The target is a Toprim domain-containing protein from Desulfurobacterium, possibly just one domain of it.

Target sequence: MEREKQRKLKLWLMELKNFINRTENTIIVVEGKRDKIALKKFGIDRVYPLKGKGFHDFAQILSDEIKPQSIILITDFDPEGEIIFQKLQKIFSRYNLPIDTSFREELRKTGIKFVEEIPKRIFK

The starting design is a 93-residue helical minibinder: NPYTDGALQLFAELIKVMRAIAEFGEEAEEESGLTPEDIEAQMQFAIQILVEQEPEATARRYVLRAAKEMPGKARRMQLRLYREVLAKHKAEQ

Predicted structure:
């Protein structure tokens, strides 16, 4: 069971990496810098942390300047991360931003609770 | 197996980055934004996927071919990681 969840996590990382590489205008939004650092260990780029940004200010920049074709929202699955996720969906939808929630829902099935812990699960 | 092409693509993309760093040095390394620790982690991950998703002969051929194109330190790291990952994979069979 633990090995199967680790396998799912490896495949999830590979699919996310390859998806980002084959799409030029998709970005990933995470909670903080440590999450961005964790995903970089797997070659996953175009990751934008929320920390230090107001959610409305960030949504405005995305809407006016970056204009991504898709935004993959990936927050932690603890209670705070779930609240942040709901708030981001509401705010980004108000700015007509193109939200993708499918990668986060598949990540949930791997048993990961915190994005920053993914390297420990994969390399140990 | 629907993941075989993805595994090969992941490995090939990383090898392209490493070849550019080897050929063009510090400037290419800075442009990549990768630390040596990041490169090792990405290589370990790419090899894990390759070994798990490809037949052993295929994975070995890709790793050995890429290693021939790498300068000494990068080649030794790649081959060490391949041996370690393959051994662990076989132990789990």
């Amino acid at each position: 069971m633990e090995r199967e969840k680790q396998r799912k996590l490896k495949l999830w990382l590979m699919e996310l990496k390859n998806f980002i590489n084959r799409t030029e205008n998709t970005i990933i939004v995470v909670e903080g810098k440590r999450d961005k650092i964790a995903l970089k260990k797997f070659g996953i780029d175009r990751v934008y942390p929320l920390k230090g940004k107001g959610f409305h200010d960030f949504a405005q920049i995305l809407s006016d300047e970056i204009k991504p074709q898709s935004i993959i929202l990936i927050t932690d699955f603890d209670p705070e991360g779930e609240i942040i996720f709901q708030k981001l969906q509401k705010i980004f939808s108000r700015y007509n931003l193109p939200i993708d929630t499918s990668f986060r829902e598949e990540l949930r099935k791997t048993g990961i609770k915190f994005v920053e812990e993914i390297p420990k699960r994969i390399f140990k | 197996n629907p993941y075989t092409d993805g595994a090969l693509q992941l490995f090939a993309e990383l090898i392209k980055v490493m070849r550019a760093i080897a050929e063009f040095g510090e400037e290419a390394e800075e442009e990549s934004g990768l630390t040596p620790e990041d490169i090792e982690a990405q290589m370990q991950f790419a090899i894990q996927i390759l070994v798990e998703q490809e037949p052993e002969a295929t994975a070995r051929r890709y790793v050995l071919r890429a290693a021939k194109e790498m300068p000494g330190k990068a080649r030794r790291m790649q081959l060490r990681l391949y041996r370690e990952v393959l051994a662990k994979h076989k132990a789990e069979q």

The site is mostly helical, with target residues L11, L13, M14, F42 and F123 lying among basic side chains such as K10, K17, K40 and K41. All structures and binding effects here are computed, and none was measured. Each mutant is made from the running best, initially the starting design, and its edits are kept only if it ranks better.

## Mutant 1

Binder Q44 and Q53, both in helix 3, rest against target F123 and L11 respectively. What happens with Q44R and Q53M?

The mutant ranks worse. Both new residues keep the same partners, so the contacts do not explain the decline.

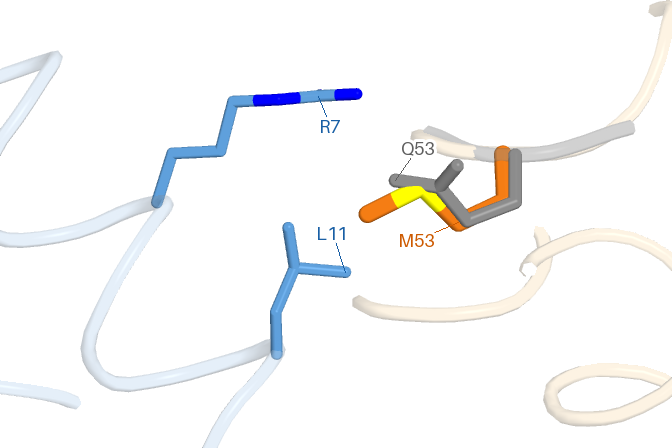
Q53M near target R7 and L11, with the old side chain gray, the new one orange and target residues blue. Here and below, any dashes link polar atoms that lie close in one sampled model; some don't hold up in repeat predictions, and the text doesn't count them.

## Mutant 2

Binder F45, in helix 3, nestles among target K10, L13, M14, F42 and F123. How does F45L fare?

It is predicted to impair binding severely. Leucine still reaches K10, M14 and F42 but loses L13 and F123, suggesting that it is too small to fill this hydrophobic pocket.

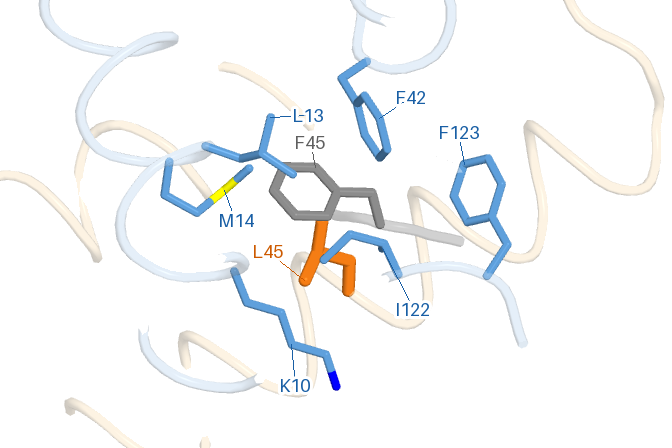
F45L among target K10, L13, M14, F42 and F123.

## Mutant 3

Binder D38, in helix 3, forms a salt bridge with target K41, while F45 occupies the pocket. What follows from D38G with F45Y?

The calculation strongly disfavors the pair and finds no reliable pose. Glycine may loosen the helix, or tyrosine may bury a hydroxyl among nonpolar groups; the effects cannot be separated.

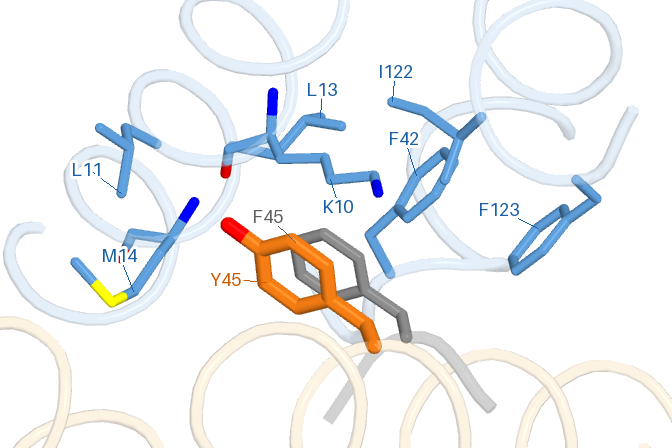
F45Y overlaid on the earlier pose, near target L13, M14, F42 and F123.

## Mutant 4

Binder Q42, in helix 3, hydrogen-bonds to the backbone of target K40 and K41 and lies against K41, F42 and G43. How does Q42N do alongside the pocket edit F45V?

This mutant ranks far worse, and its placement is uncertain. Both side chains shrink, so either could fall short of its partners.

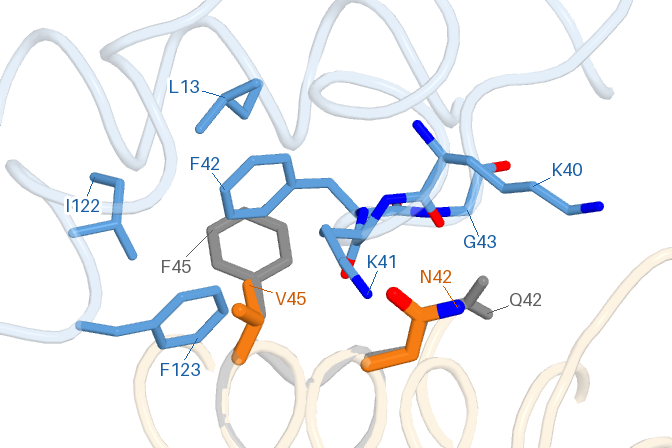
F45V and Q42N overlaid on the earlier pose, near target K40, K41, F42 and F123.

## Mutant 5

What if those same binder residues, Q42 against the target backbone and F45 in the pocket, receive Q42H and F45H?

The edits are expected to hurt greatly, and no dependable pose emerges. Histidine may be too polar for the pocket or unable to reproduce glutamine's hydrogen bonding.

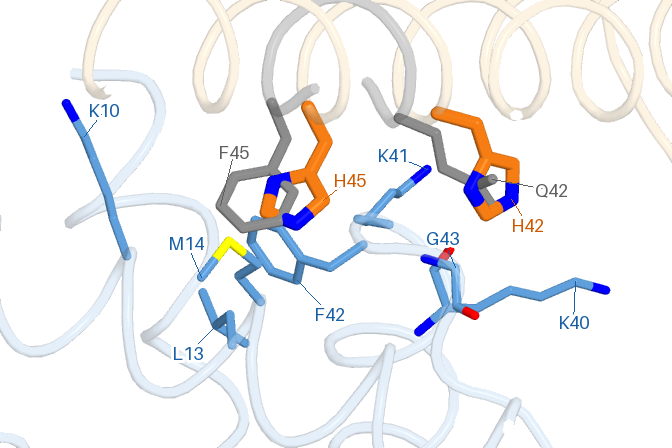
F45H and Q42H overlaid on the earlier pose, near target M14, K40, K41 and F42.

## Mutant 6

Binder D38 pairs with the charge of target K41. What does D38S do?

It is predicted to improve binding and becomes the running best. Serine only grazes target K40 and K41. Elsewhere, binder P2 replaces G6 in hydrogen-bonding to target N18, binder Y3 bonds to target E15, and binder L34 meets target K40. These shifts may outweigh the lost salt bridge.

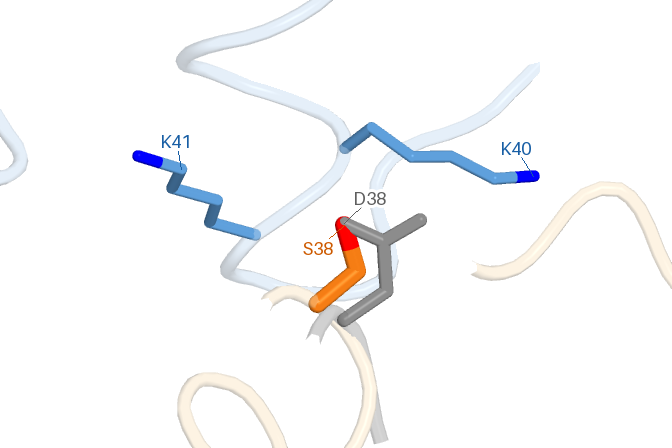
D38S beside target K40 and K41.

## Mutant 7

Binder E52, in helix 3, lies against target K10 and forms a salt bridge with it. What is the effect of E52D?

The mutant ranks far worse and cannot be placed with confidence. The charge is unchanged, so aspartate's shorter reach is a plausible cause.

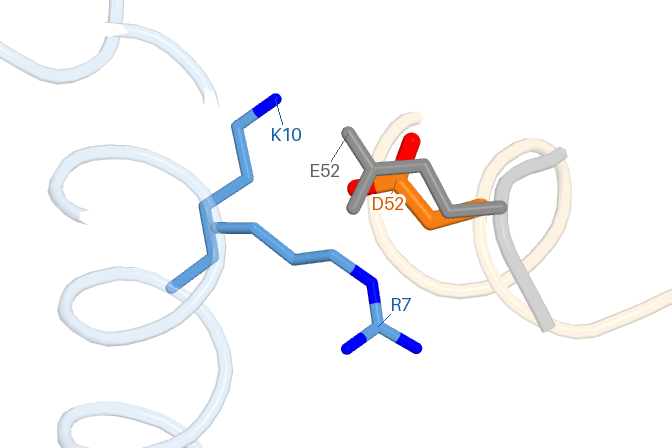
E52D overlaid on the earlier pose, near target R7 and K10.

## Mutant 8

Binder F45 sits in the pocket, and the backbone of E92, in helix 5, hydrogen-bonds to target R3. How do F45I and E92D fare together?

They are strongly disfavored, leaving the pose unresolved. Isoleucine may underfill the pocket as leucine seemed to, though E92D could also contribute.

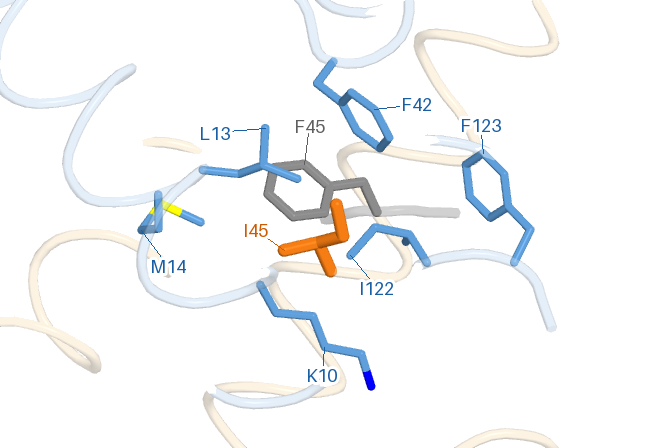
F45I among target K10, L13, M14, F42 and F123.

## Mutant 9

Binder L34, in a loop, leans on target K40. What comes of L34F?

Predicted binding is about the same. Phenylalanine also leans on K40, and its extra bulk apparently adds little.

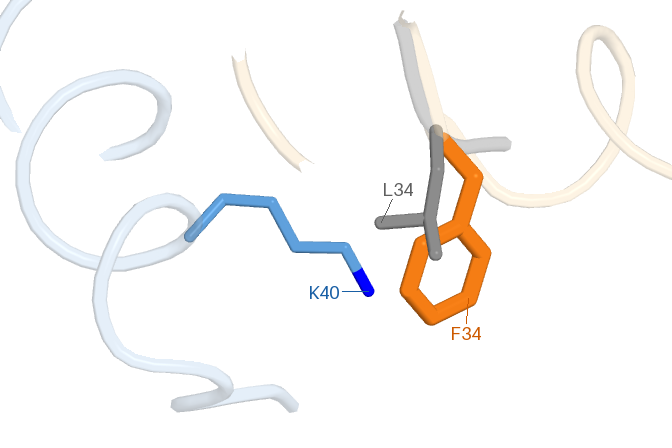
L34F beside target K40.

## Mutant 10

Binder L10, in helix 1, rests on target K17, and binder K88, in helix 5, hydrogen-bonds to the backbone of target K124. What happens with L10E and K88D?

A large loss of binding is predicted. E10 keeps touching K17 and adds a salt bridge, while D88 has no consistent partner. The new bridge may not repay the loss of leucine's nonpolar surface or lysine's hydrogen bond.

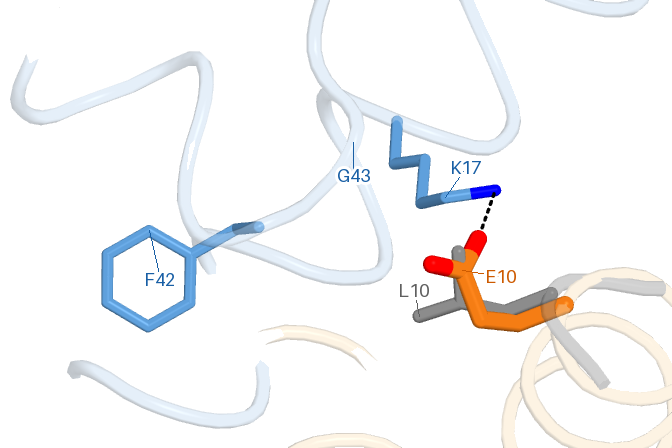
L10E near target K17, F42 and G43.

## Mutant 11

Binder S38 brushes target K40 and K41, and binder Q44 rests on target F123. How do S38D and Q44A fare?

The mutant ranks better and becomes the running best. D38 regains its salt bridge to K41 and touches K40, A44 retains F123, and binder G33 again hydrogen-bonds to K40. Since S38D restores the original residue, the gain over the start belongs to Q44A. Alanine favors helices and may suit the aromatic ring better than a polar amide does.

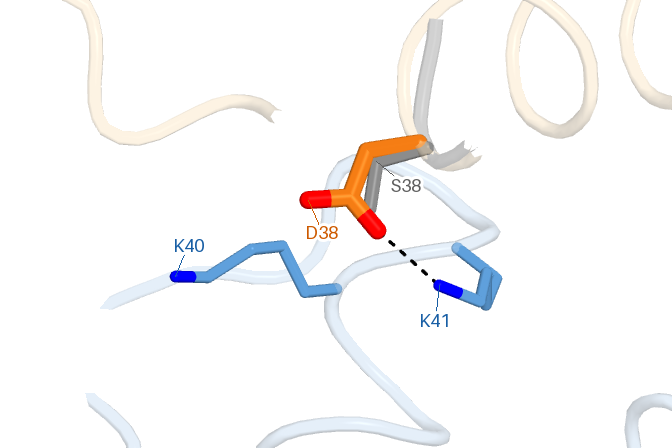
S38D beside target K40 and K41.

## Mutant 12

In helix 3, binder Q48 touches target K10 and hydrogen-bonds to the backbone of target I122, while binder I49 contacts target K10 and M14. What do Q48V and I49M do?

The ranking hardly moves. V48 keeps K10 without the hydrogen bond, M49 keeps both partners, and binder F45 loses K10. That hydrogen bond may be dispensable, unless the edits offset each other.

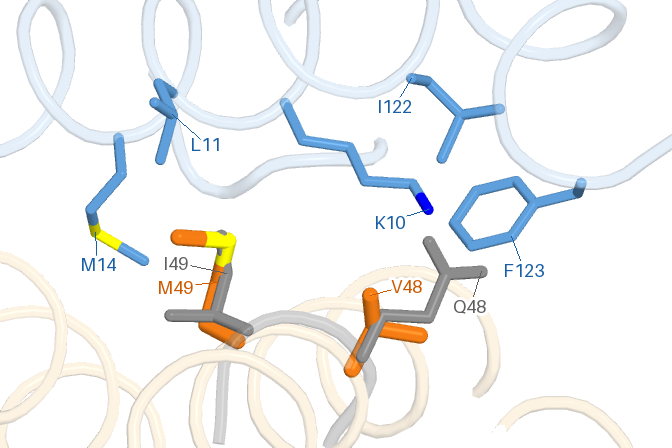
I49M and Q48V near target K10, M14 and I122.

## Mutant 13

Binder G6, in helix 1, makes only glancing contact with target M14 and N18. What is expected of G6N?

It is expected to hurt badly. N6 hydrogen-bonds to the M14 backbone and presses on N18, but binder P2 loses its bond to N18. The added side chain may nudge helix 1 out of position.

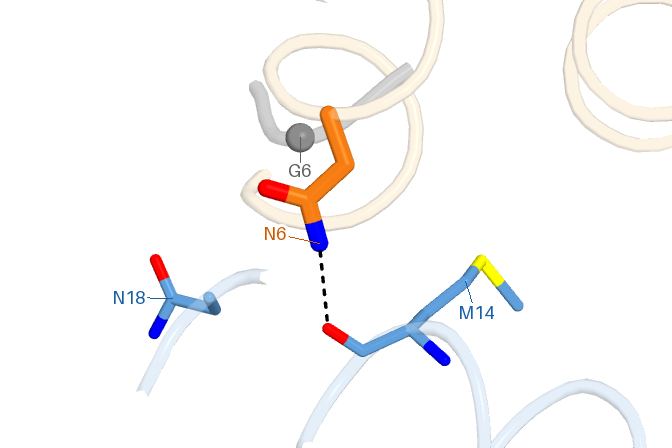
G6N beside target M14 and N18.

## Mutant 14

Binder A44 and F45 both touch target F123, with F45 also spanning the rest of the pocket. How does A44I with F45L rank?

It ranks far worse. I44 makes no stable contact, and L45 again misses L13 and F123. F45L was strongly disfavored alone, so it could account for this result.

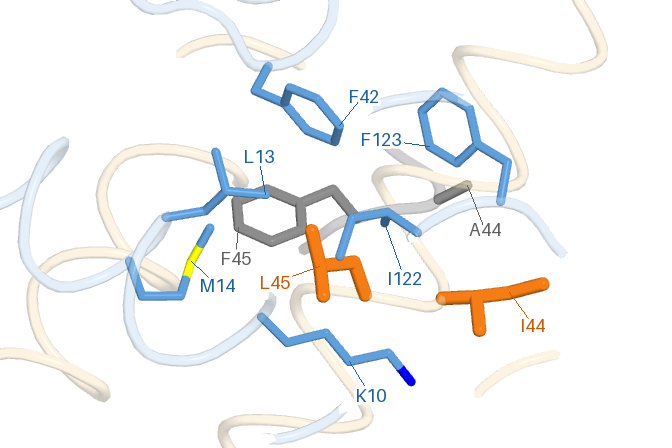
F45L and A44I near target L13, M14, F42 and F123.

## Mutant 15

Binder Q48 lies against target K10 and bonds to the backbone of target I122. What does Q48K bring?

It is predicted to impair binding sharply, with no trustworthy pose. Valine was tolerated here alongside I49M, so repulsion from K10 is a likelier cause than a lost hydrogen bond.

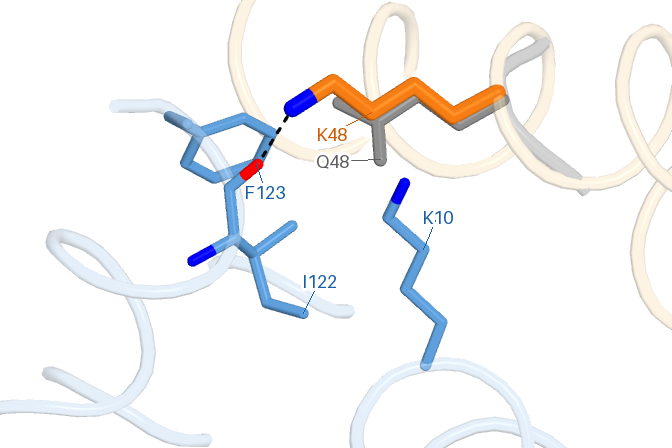
Q48K overlaid on the earlier pose, near target K10, I122 and F123.

## Mutant 16

Binder A44 sits against target F123. How does A44E fare?

The calculation disfavors it heavily. E44 still touches F123, but binder P2 and Y3 lose their hydrogen bonds to target N18 and E15. A carboxylate is probably a poor neighbor for this nonpolar ring.

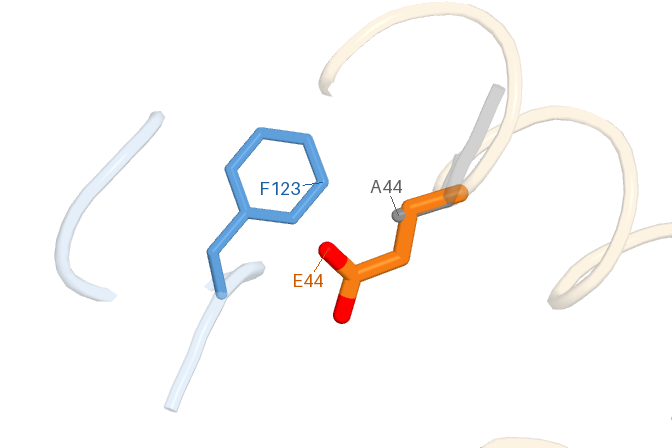
A44E beside target F123.

## Mutant 17

Binder K88 donates a hydrogen bond to the backbone of target K124. What follows from K88R?

The mutant ranks about level with the running best. Arginine finds no lasting partner, suggesting that this bond contributes little.

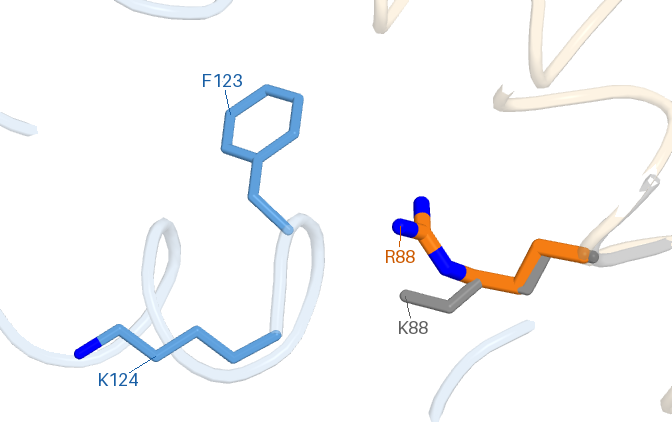
K88R near target F123 and K124.

## Mutant 18

Binder E37, in helix 3, scarcely reaches target K41. What does E37Q do?

It is expected neither to help nor to hurt appreciably. Glutamine is just as marginal a contact, so the charge here probably matters little.

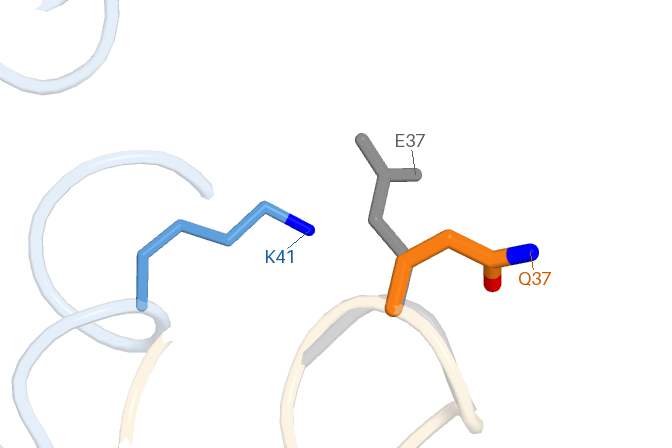
E37Q near target K41.

## Mutant 19

Binder A44 contacts the ring of target F123. What happens with A44I alone?

Predicted binding is essentially unchanged. Isoleucine keeps the contact, suggesting room for a larger nonpolar residue and pointing to F45L as the problem in mutant 14.

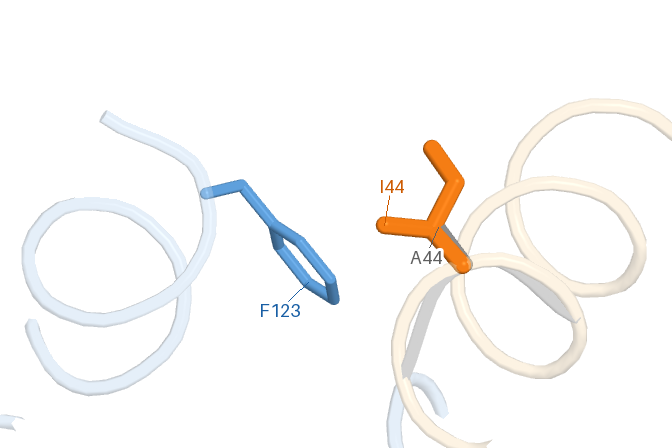
A44I beside target F123.

## The overall best

Mutant 11 is the overall best. It differs from the start only by Q44A, yet ranks far better, with a confidently predicted interface.

Final sequence: NPYTDGALQLFAELIKVMRAIAEFGEEAEEESGLTPEDIEAQMAFAIQILVEQEPEATARRYVLRAAKEMPGKARRMQLRLYREVLAKHKAEQ

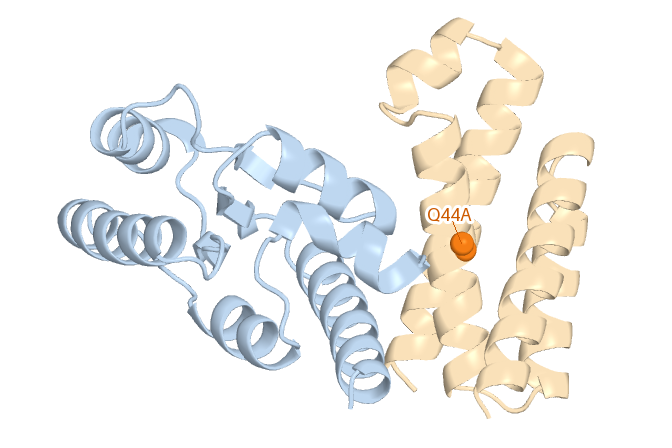
The final complex, with the target pale blue, the binder pale orange and the Q44A side chain as orange spheres.

## What this target wants

The predictions favor an interface built on binder helix 3, with phenylalanine at 45 filling the pocket of target K10, L13, M14, F42 and F123. Every mutant replacing it ranks far worse, although only leucine was tested alone. Beside it, position 44 favors a nonpolar residue, alanine or isoleucine, against target F123.

Around this core, the calculations favor glutamate at binder 52, long enough to pair with target R7 and K10, and glycine at 6, where helix 1 passes close to the target. The best design also keeps binder Q42 against the target backbone, I49 on target M14 and L10 on target K17, though none was edited alone. Binder D38 pairs with target K41, but that bridge appears optional, and positions 34, 37 and 88 tolerate conservative edits.

The predictions argue against shrinking binder F45 or E52, or placing glutamate at 44, lysine at 48 or asparagine at 6.